The target is RQC P-site tRNA stabilizing factor.

Target sequence: MRIDKYLKVSRVIKRRTVANEVCEQGRVKINDKIAKPGSEVKVGDIIEIQFGNNTTTIEITRVSEHVAKDDAKEMYILK

Starting minibinder: SKNETFNFLMSILKKMSKKELKEFQKETVRMLRERGVDVDEVEEEMTEEDLQADIARELFILMKLYNQ

Backbone model:
Amino acid sequence: MRIDKYLKVSRVIKRRTVANEVCEQGRVKINDKIAKPGSEVKVGDIIEIQFGNNTTTIEITRVSEHVAKDDAKEMYILK
Amino acid sequence: SKNETFNFLMSILKKMSKKELKEFQKETVRMLRERGVDVDEVEEEMTEEDLQADIARELFILMKLYNQ
């Protein structure tokens, strides 16, 4: 799954447009490597998102095309 | 810096009510679409924190477009 879609489906970022732009700006890393919007993700990947003074780090625990809002937090572990 | 700009925008947005944030978000989305950005719809209810973060990121995109 593309990382920009993953961030939206997991509700880490609420809009696909914003997820895409954040990746384009080089603010997202997959396993310490800067990601592109189309970079693929898998279970076990460490995602780091930097915006402002905030850095969010998640470990991917599930990859699914369709996740209900209430289940979205089960797709990752916050670090 | 980009980090200082984001924090400043957040400080302003935190003073707004949820109703004001929803109305402002509609405006930022409209402005992006006028600039040719394909902005997807979010049909799920956003919290105040979600709205604040979303608006700040949209404004940051608009600021980049104005510099081009």

All structures and outcomes here are computed predictions, with no experiment behind them.

The first mutant changes K to N at position 2, in the binder's first helix, and is predicted to bind far more weakly than its parent, the starting design. K2 only grazes target R27, yet with N2 the model cannot place the binder reliably. So faint a contact does not explain the loss.

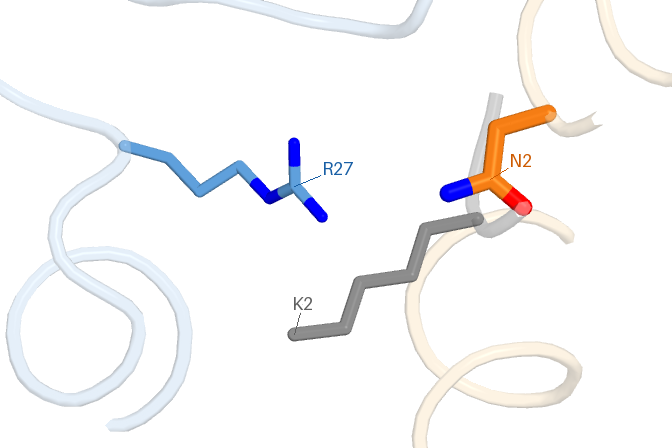
K to N at position 2 near target R27, with the old side chain gray, the new one orange and the target blue. Only one of the repeated predictions is pictured each time, with dashes for its possible hydrogen bonds; the discussion ignores those that don't recur across predictions.

E to D at position 44, in the loop before the binder's third helix, gives a large predicted loss. E44 forms a salt bridge with target R11 and rests against target K69, while the mutant has no dependable pose. D keeps the charge but is one carbon shorter, which suggests that reach matters.

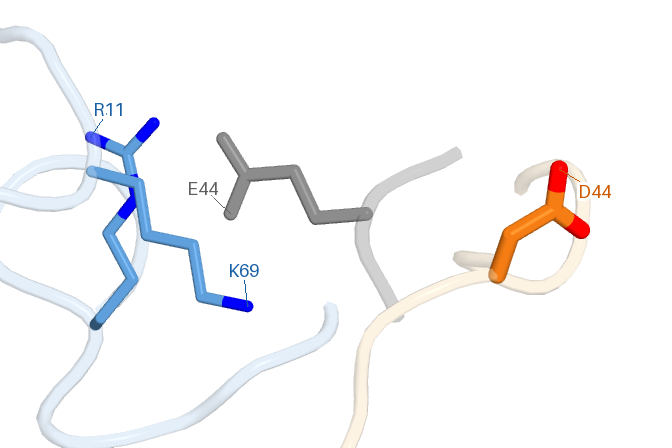
E to D at position 44, overlaid on the parent's pose, with target R11 and K69.

With I to Q at position 61, in the third helix, the design is much less likely to bind, by the model. I61 lies against E21 on a target helix, and Q61 leaves the docking uncertain. A polar amide may be a poor partner for the hydrocarbon stem of that glutamate.

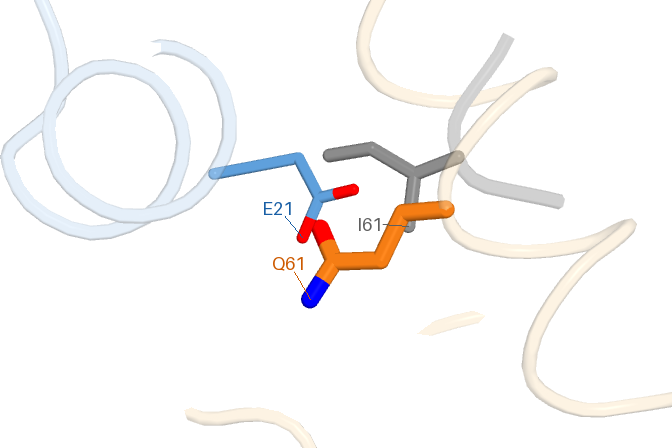
I to Q at position 61, beside target E21.

E to Y at position 44 comes out far behind in the prediction. The parent's contacts with target R11 and K69 give way to an unsettled pose. Y is long but uncharged, so together with the D mutant it suggests that this site needs both length and negative charge.

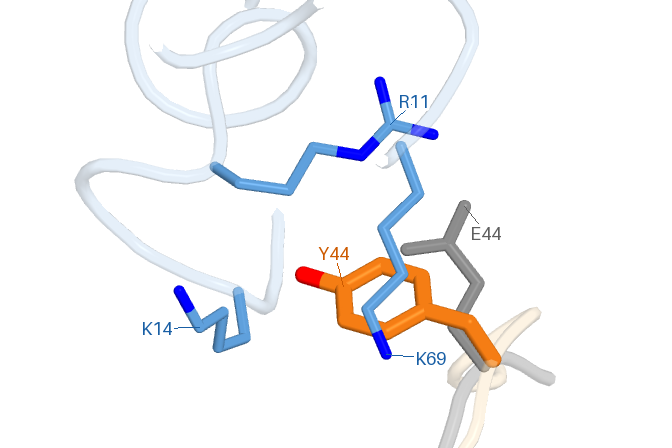
E to Y at position 44, overlaid on the parent's pose, with target R11, K14 and K69.

R to I at position 57, in the third helix, is predicted to bind far more tightly and becomes the parent. R57 lies against target V18 and F51; I57 keeps both and adds target E21 and V22. This largely nonpolar patch, where a target helix meets a strand, probably suits a branched hydrocarbon better than a charge. Elsewhere, binder E44 gains packing with target R11 and K14, while binder N7 loses its hydrogen bond to target N53.

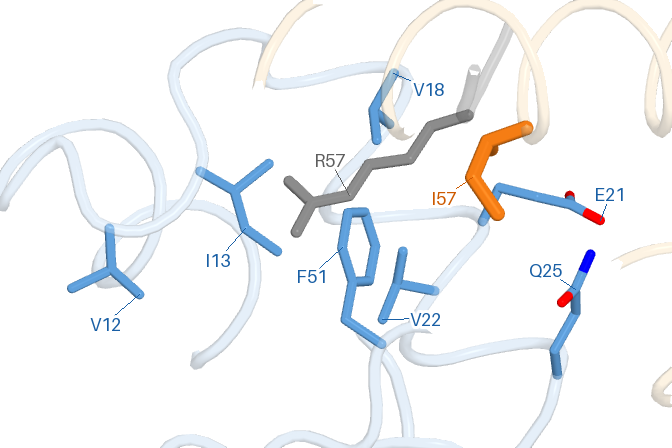
R to I at position 57, among target residues including V18, E21, V22 and F51.

D to P at position 40, in the loop, is expected to make a much weaker binder than the new parent. D40 nestles against target R15 and R16 and hydrogen-bonds to the backbone of target R16 and T17 and to the T17 side chain. P40 retains only a bond from its own backbone to target R15. Losing the carboxylate's network is the likely cost, though proline may also distort the loop.

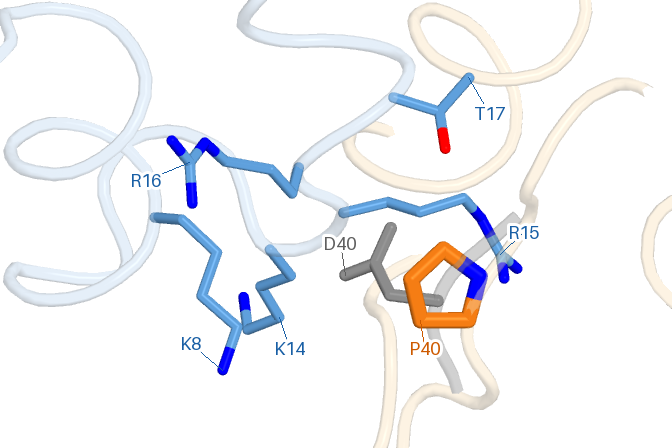
D to P at position 40, with target R15, R16 and T17.

F to Y at position 6, in the first helix, leaves predicted binding about the same, so the parent keeps F. Both rings touch target R27 and G52. Y6 adds a hydrogen bond to the G52 backbone, but both it and binder I57 lose contact with target F51. The changes may cancel.

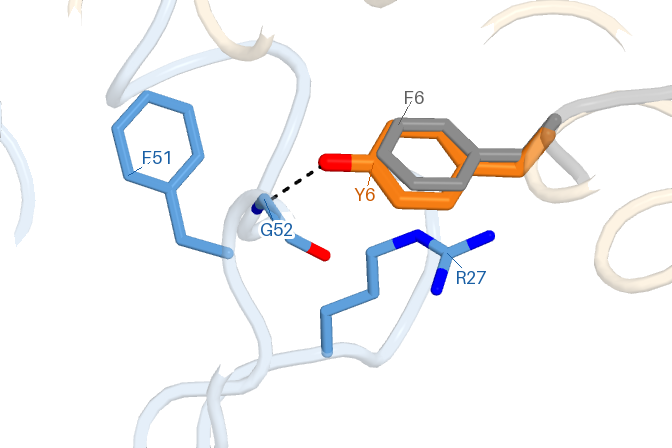
F to Y at position 6, with target R27, F51 and G52.

Changing D to A at position 40 brings a steep predicted loss, and no trustworthy complex emerges. A methyl group cannot make the aspartate's hydrogen bonds to target R16 and T17. Since alanine lacks proline's backbone constraints, the missing carboxylate is the simplest explanation for both mutants.

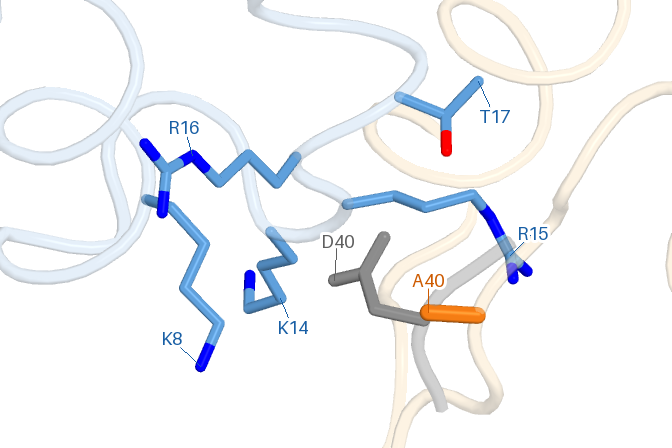
D to A at position 40, with target R15, R16 and T17.

The next mutant pairs I to P at position 57 with F to V at position 60, and is predicted to bind much more weakly. In the parent, I57 covers the patch around target V18 and F60 leans on target Q25; the mutant cannot be placed with confidence. Proline may disrupt the third helix and valine may fall short, but their effects cannot be separated.

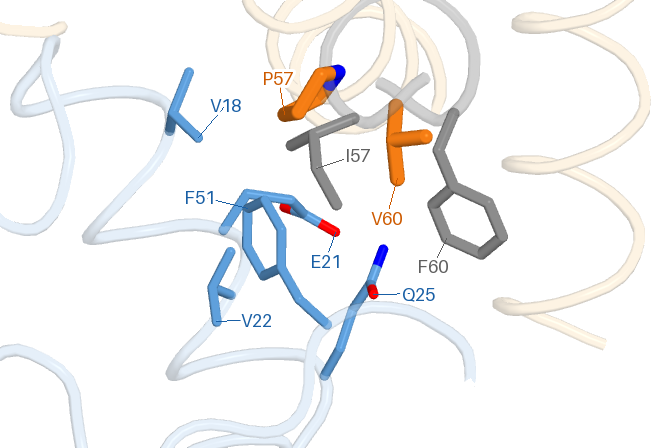
I to P at position 57 and F to V at position 60, with target V18, E21, V22, Q25 and F51.

E to W at position 58, in the third helix, falls far behind in the prediction. W58 spreads over target R15, T17 and V18 but gives up the salt bridge from E58 to target R15. The charge pair appears to be worth more than the added surface.

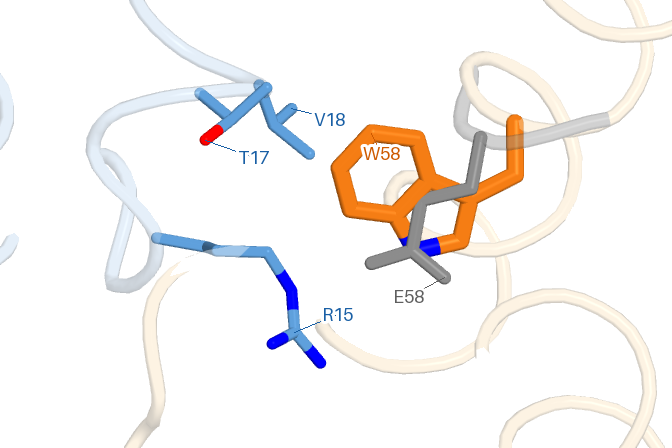
E to W at position 58, with target R15, T17 and V18.

N to A at position 7, in the first helix, comes out about level in the prediction and is not kept. N7 only brushes target G52 and N53 in this parent, and A7 makes no lasting contact. The amide seems dispensable.

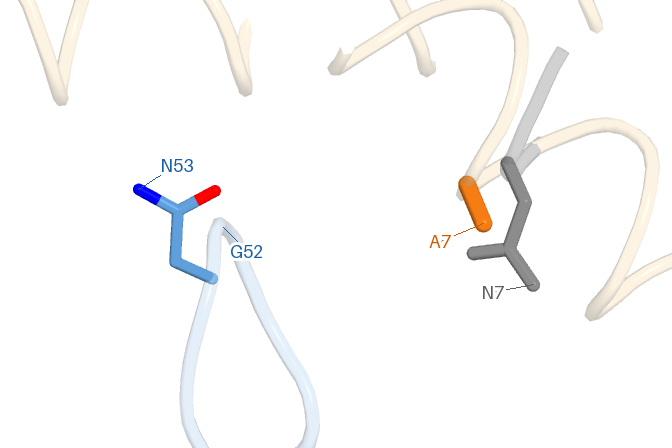
N to A at position 7, near target G52 and N53.

V to N at position 39, in the loop, makes binding much less likely, by the model. V39 sits against target R15, whereas N39 finds no stable partner. Its neighbour D40 also loses its side-chain hydrogen bonds to target T17, so valine may help hold the aspartate in place.

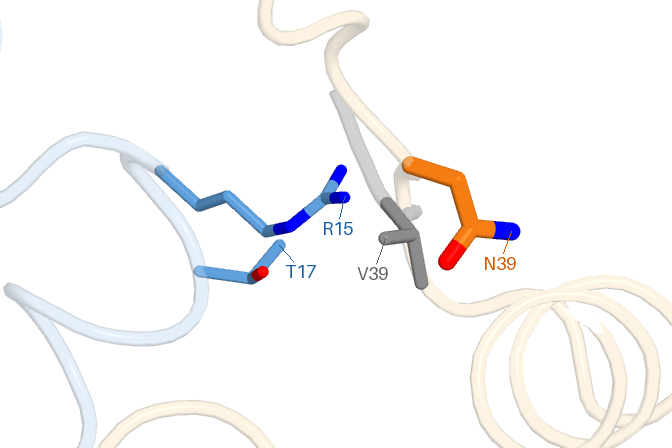
V to N at position 39, with target R15 and T17.

After K to N at position 64, in the third helix, predicted binding is essentially unchanged, and the parent stands. The salt bridge from K64 to target E21 dwindles to a glancing contact. That pair apparently adds little, perhaps because water competes for both charges.

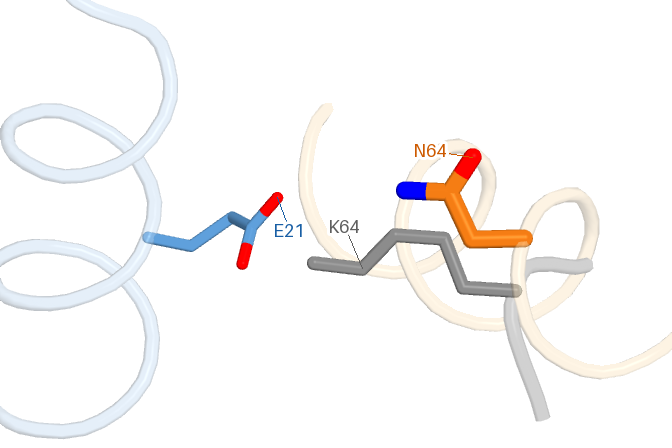
K to N at position 64, beside target E21.

E to D at position 45, in the loop, produces a large predicted loss. E45 only skims target K14 and K69, while D45 gains a backbone hydrogen bond to the former and a salt bridge to the latter. However, binder V39 comes away from target R15, and binder V42 from target K14 and R15. The new polar contacts seem to come at the expense of more valuable loop packing.

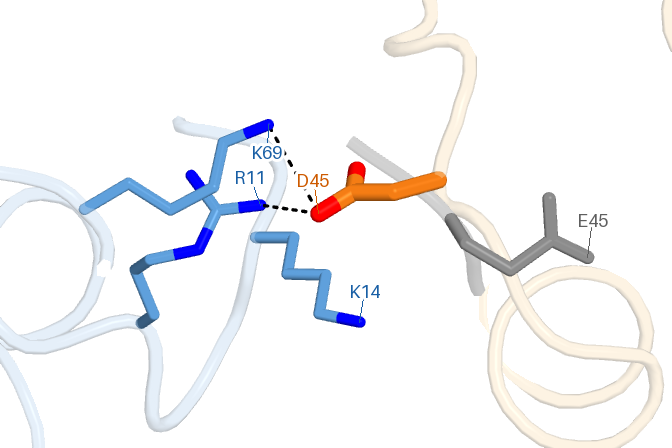
E to D at position 45, with target R11, K14 and K69.

D to E at position 50, in the third helix, is expected to give a stronger binder and joins I57 in the parent. Either acid lies against target K14 and forms a salt bridge with it. The differences appear in the loop: binder D40 gains a salt bridge to target K8, and binder E45 gains a backbone hydrogen bond to target K14 as binder E44 loses its packing there. The longer side chain may let the loop settle more favorably.

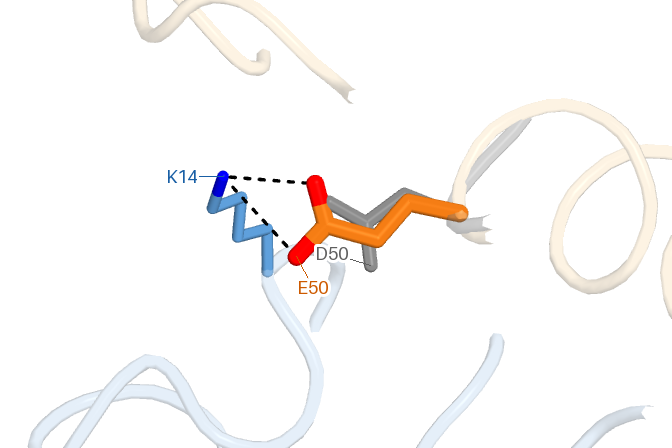
D to E at position 50, beside target K14.

K to P at position 2 makes no appreciable difference to the prediction and is not carried forward. Like lysine, proline hardly reaches target R27. The positive charge therefore seems unnecessary, and the earlier result with N remains unexplained.

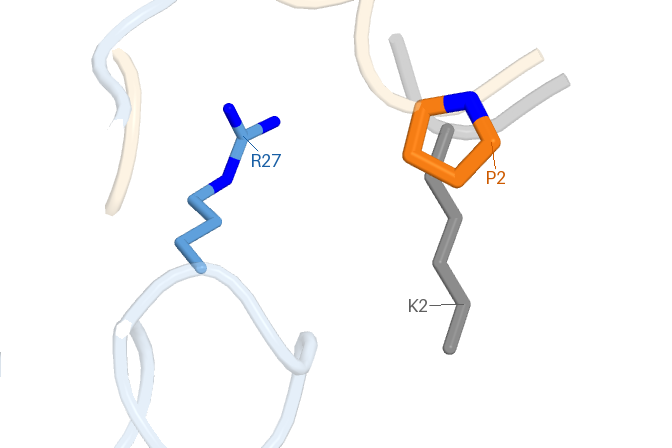
K to P at position 2, near target R27.

With M to G at position 46, in the loop, the mutant is predicted to bind more weakly. M46 rests on target K14, which G46 scarcely meets. Binder D40 also loses its salt bridge to target K8 and its backbone hydrogen bond to target T17. Glycine removes the side chain and probably loosens the loop as well.

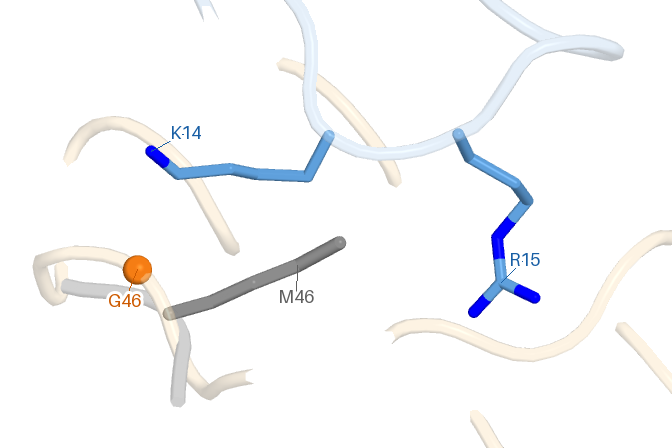
M to G at position 46, with target K14 and R15.

Combining A to I at position 53 with F to M at position 60 yields a predicted gain, and both mutations enter the parent. These third-helix positions keep their partners, target F51 and Q25 respectively. Isoleucine may cover the aromatic ring more fully, and flexible methionine may fit the glutamine better, but neither mutation is tested alone.

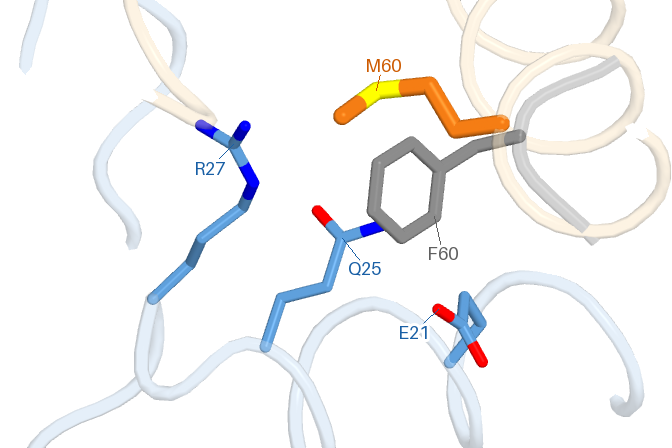
F to M at position 60, with target E21, Q25 and R27.

N to Q at position 3 together with I to K at position 57 comes out far behind in the prediction. The parent's N3 hydrogen-bonds to target R27 and its I57 contacts target V18, E21, V22 and F51, but the mutant finds no convincing pose. A charge on that patch is a plausible cause, given how R compares with I, although the mutation at position 3 may contribute.

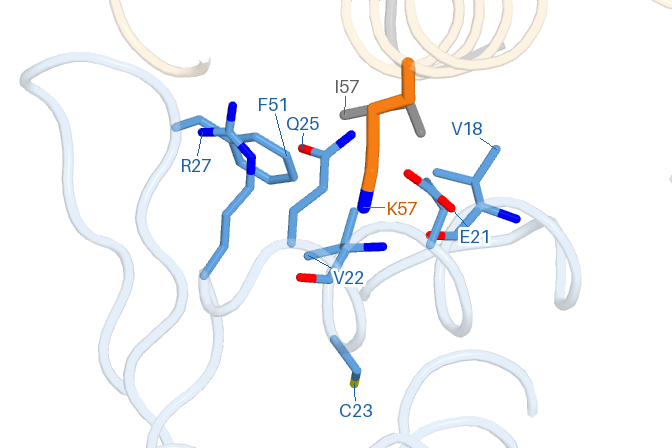
I to K at position 57, overlaid on the parent's pose, with target V18, E21, V22 and F51.

The best design overall carries D to E at position 50, A to I at position 53, R to I at position 57 and F to M at position 60. Its interface is modelled with confidence, and it is predicted to bind far more tightly than the start.

Best design: SKNETFNFLMSILKKMSKKELKEFQKETVRMLRERGVDVDEVEEEMTEEELQIDIAIELMILMKLYNQ

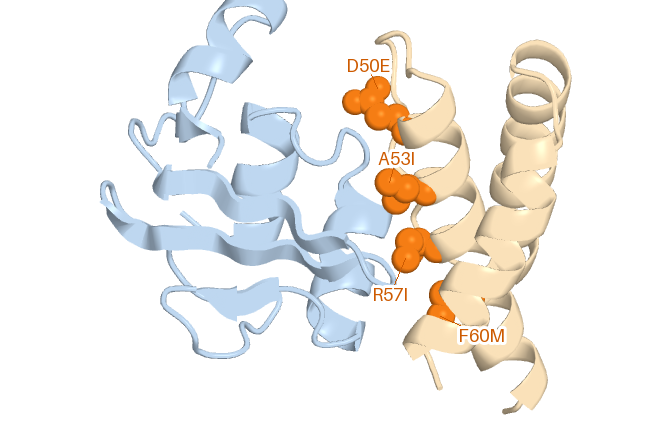
The whole final complex, with the target pale blue, the binder pale orange and side chains that differ from the start as orange spheres.

Against this target, the predictions favor a nonpolar helix face over target V18, V22 and F51 and along target E21 and Q25. On the binder, I57 is the clearest contributor, I53 and M60 help as a pair, and I is preferred to Q at position 61. Charge or proline at position 57 looks best avoided.

They also favor precisely placed acids along the target's basic stretch from K8 to R16. The binder does best with D40 for hydrogen bonds to target R16 and T17, and with E44, E50 and E58 to pair with target R11, K14 and R15 respectively. Nonpolar binder residues V39, V42 and M46 appear to support this network by lying against target K14 and R15. Removing the acid at position 40, 44 or 58, shortening E44 or E45, or stripping away the loop's packing is disfavored, even when new contacts form. There is more latitude in the binder's first helix and at position 64, where P2, Y6, A7 and N64 each leave the prediction about level, though N at position 2 is one to avoid.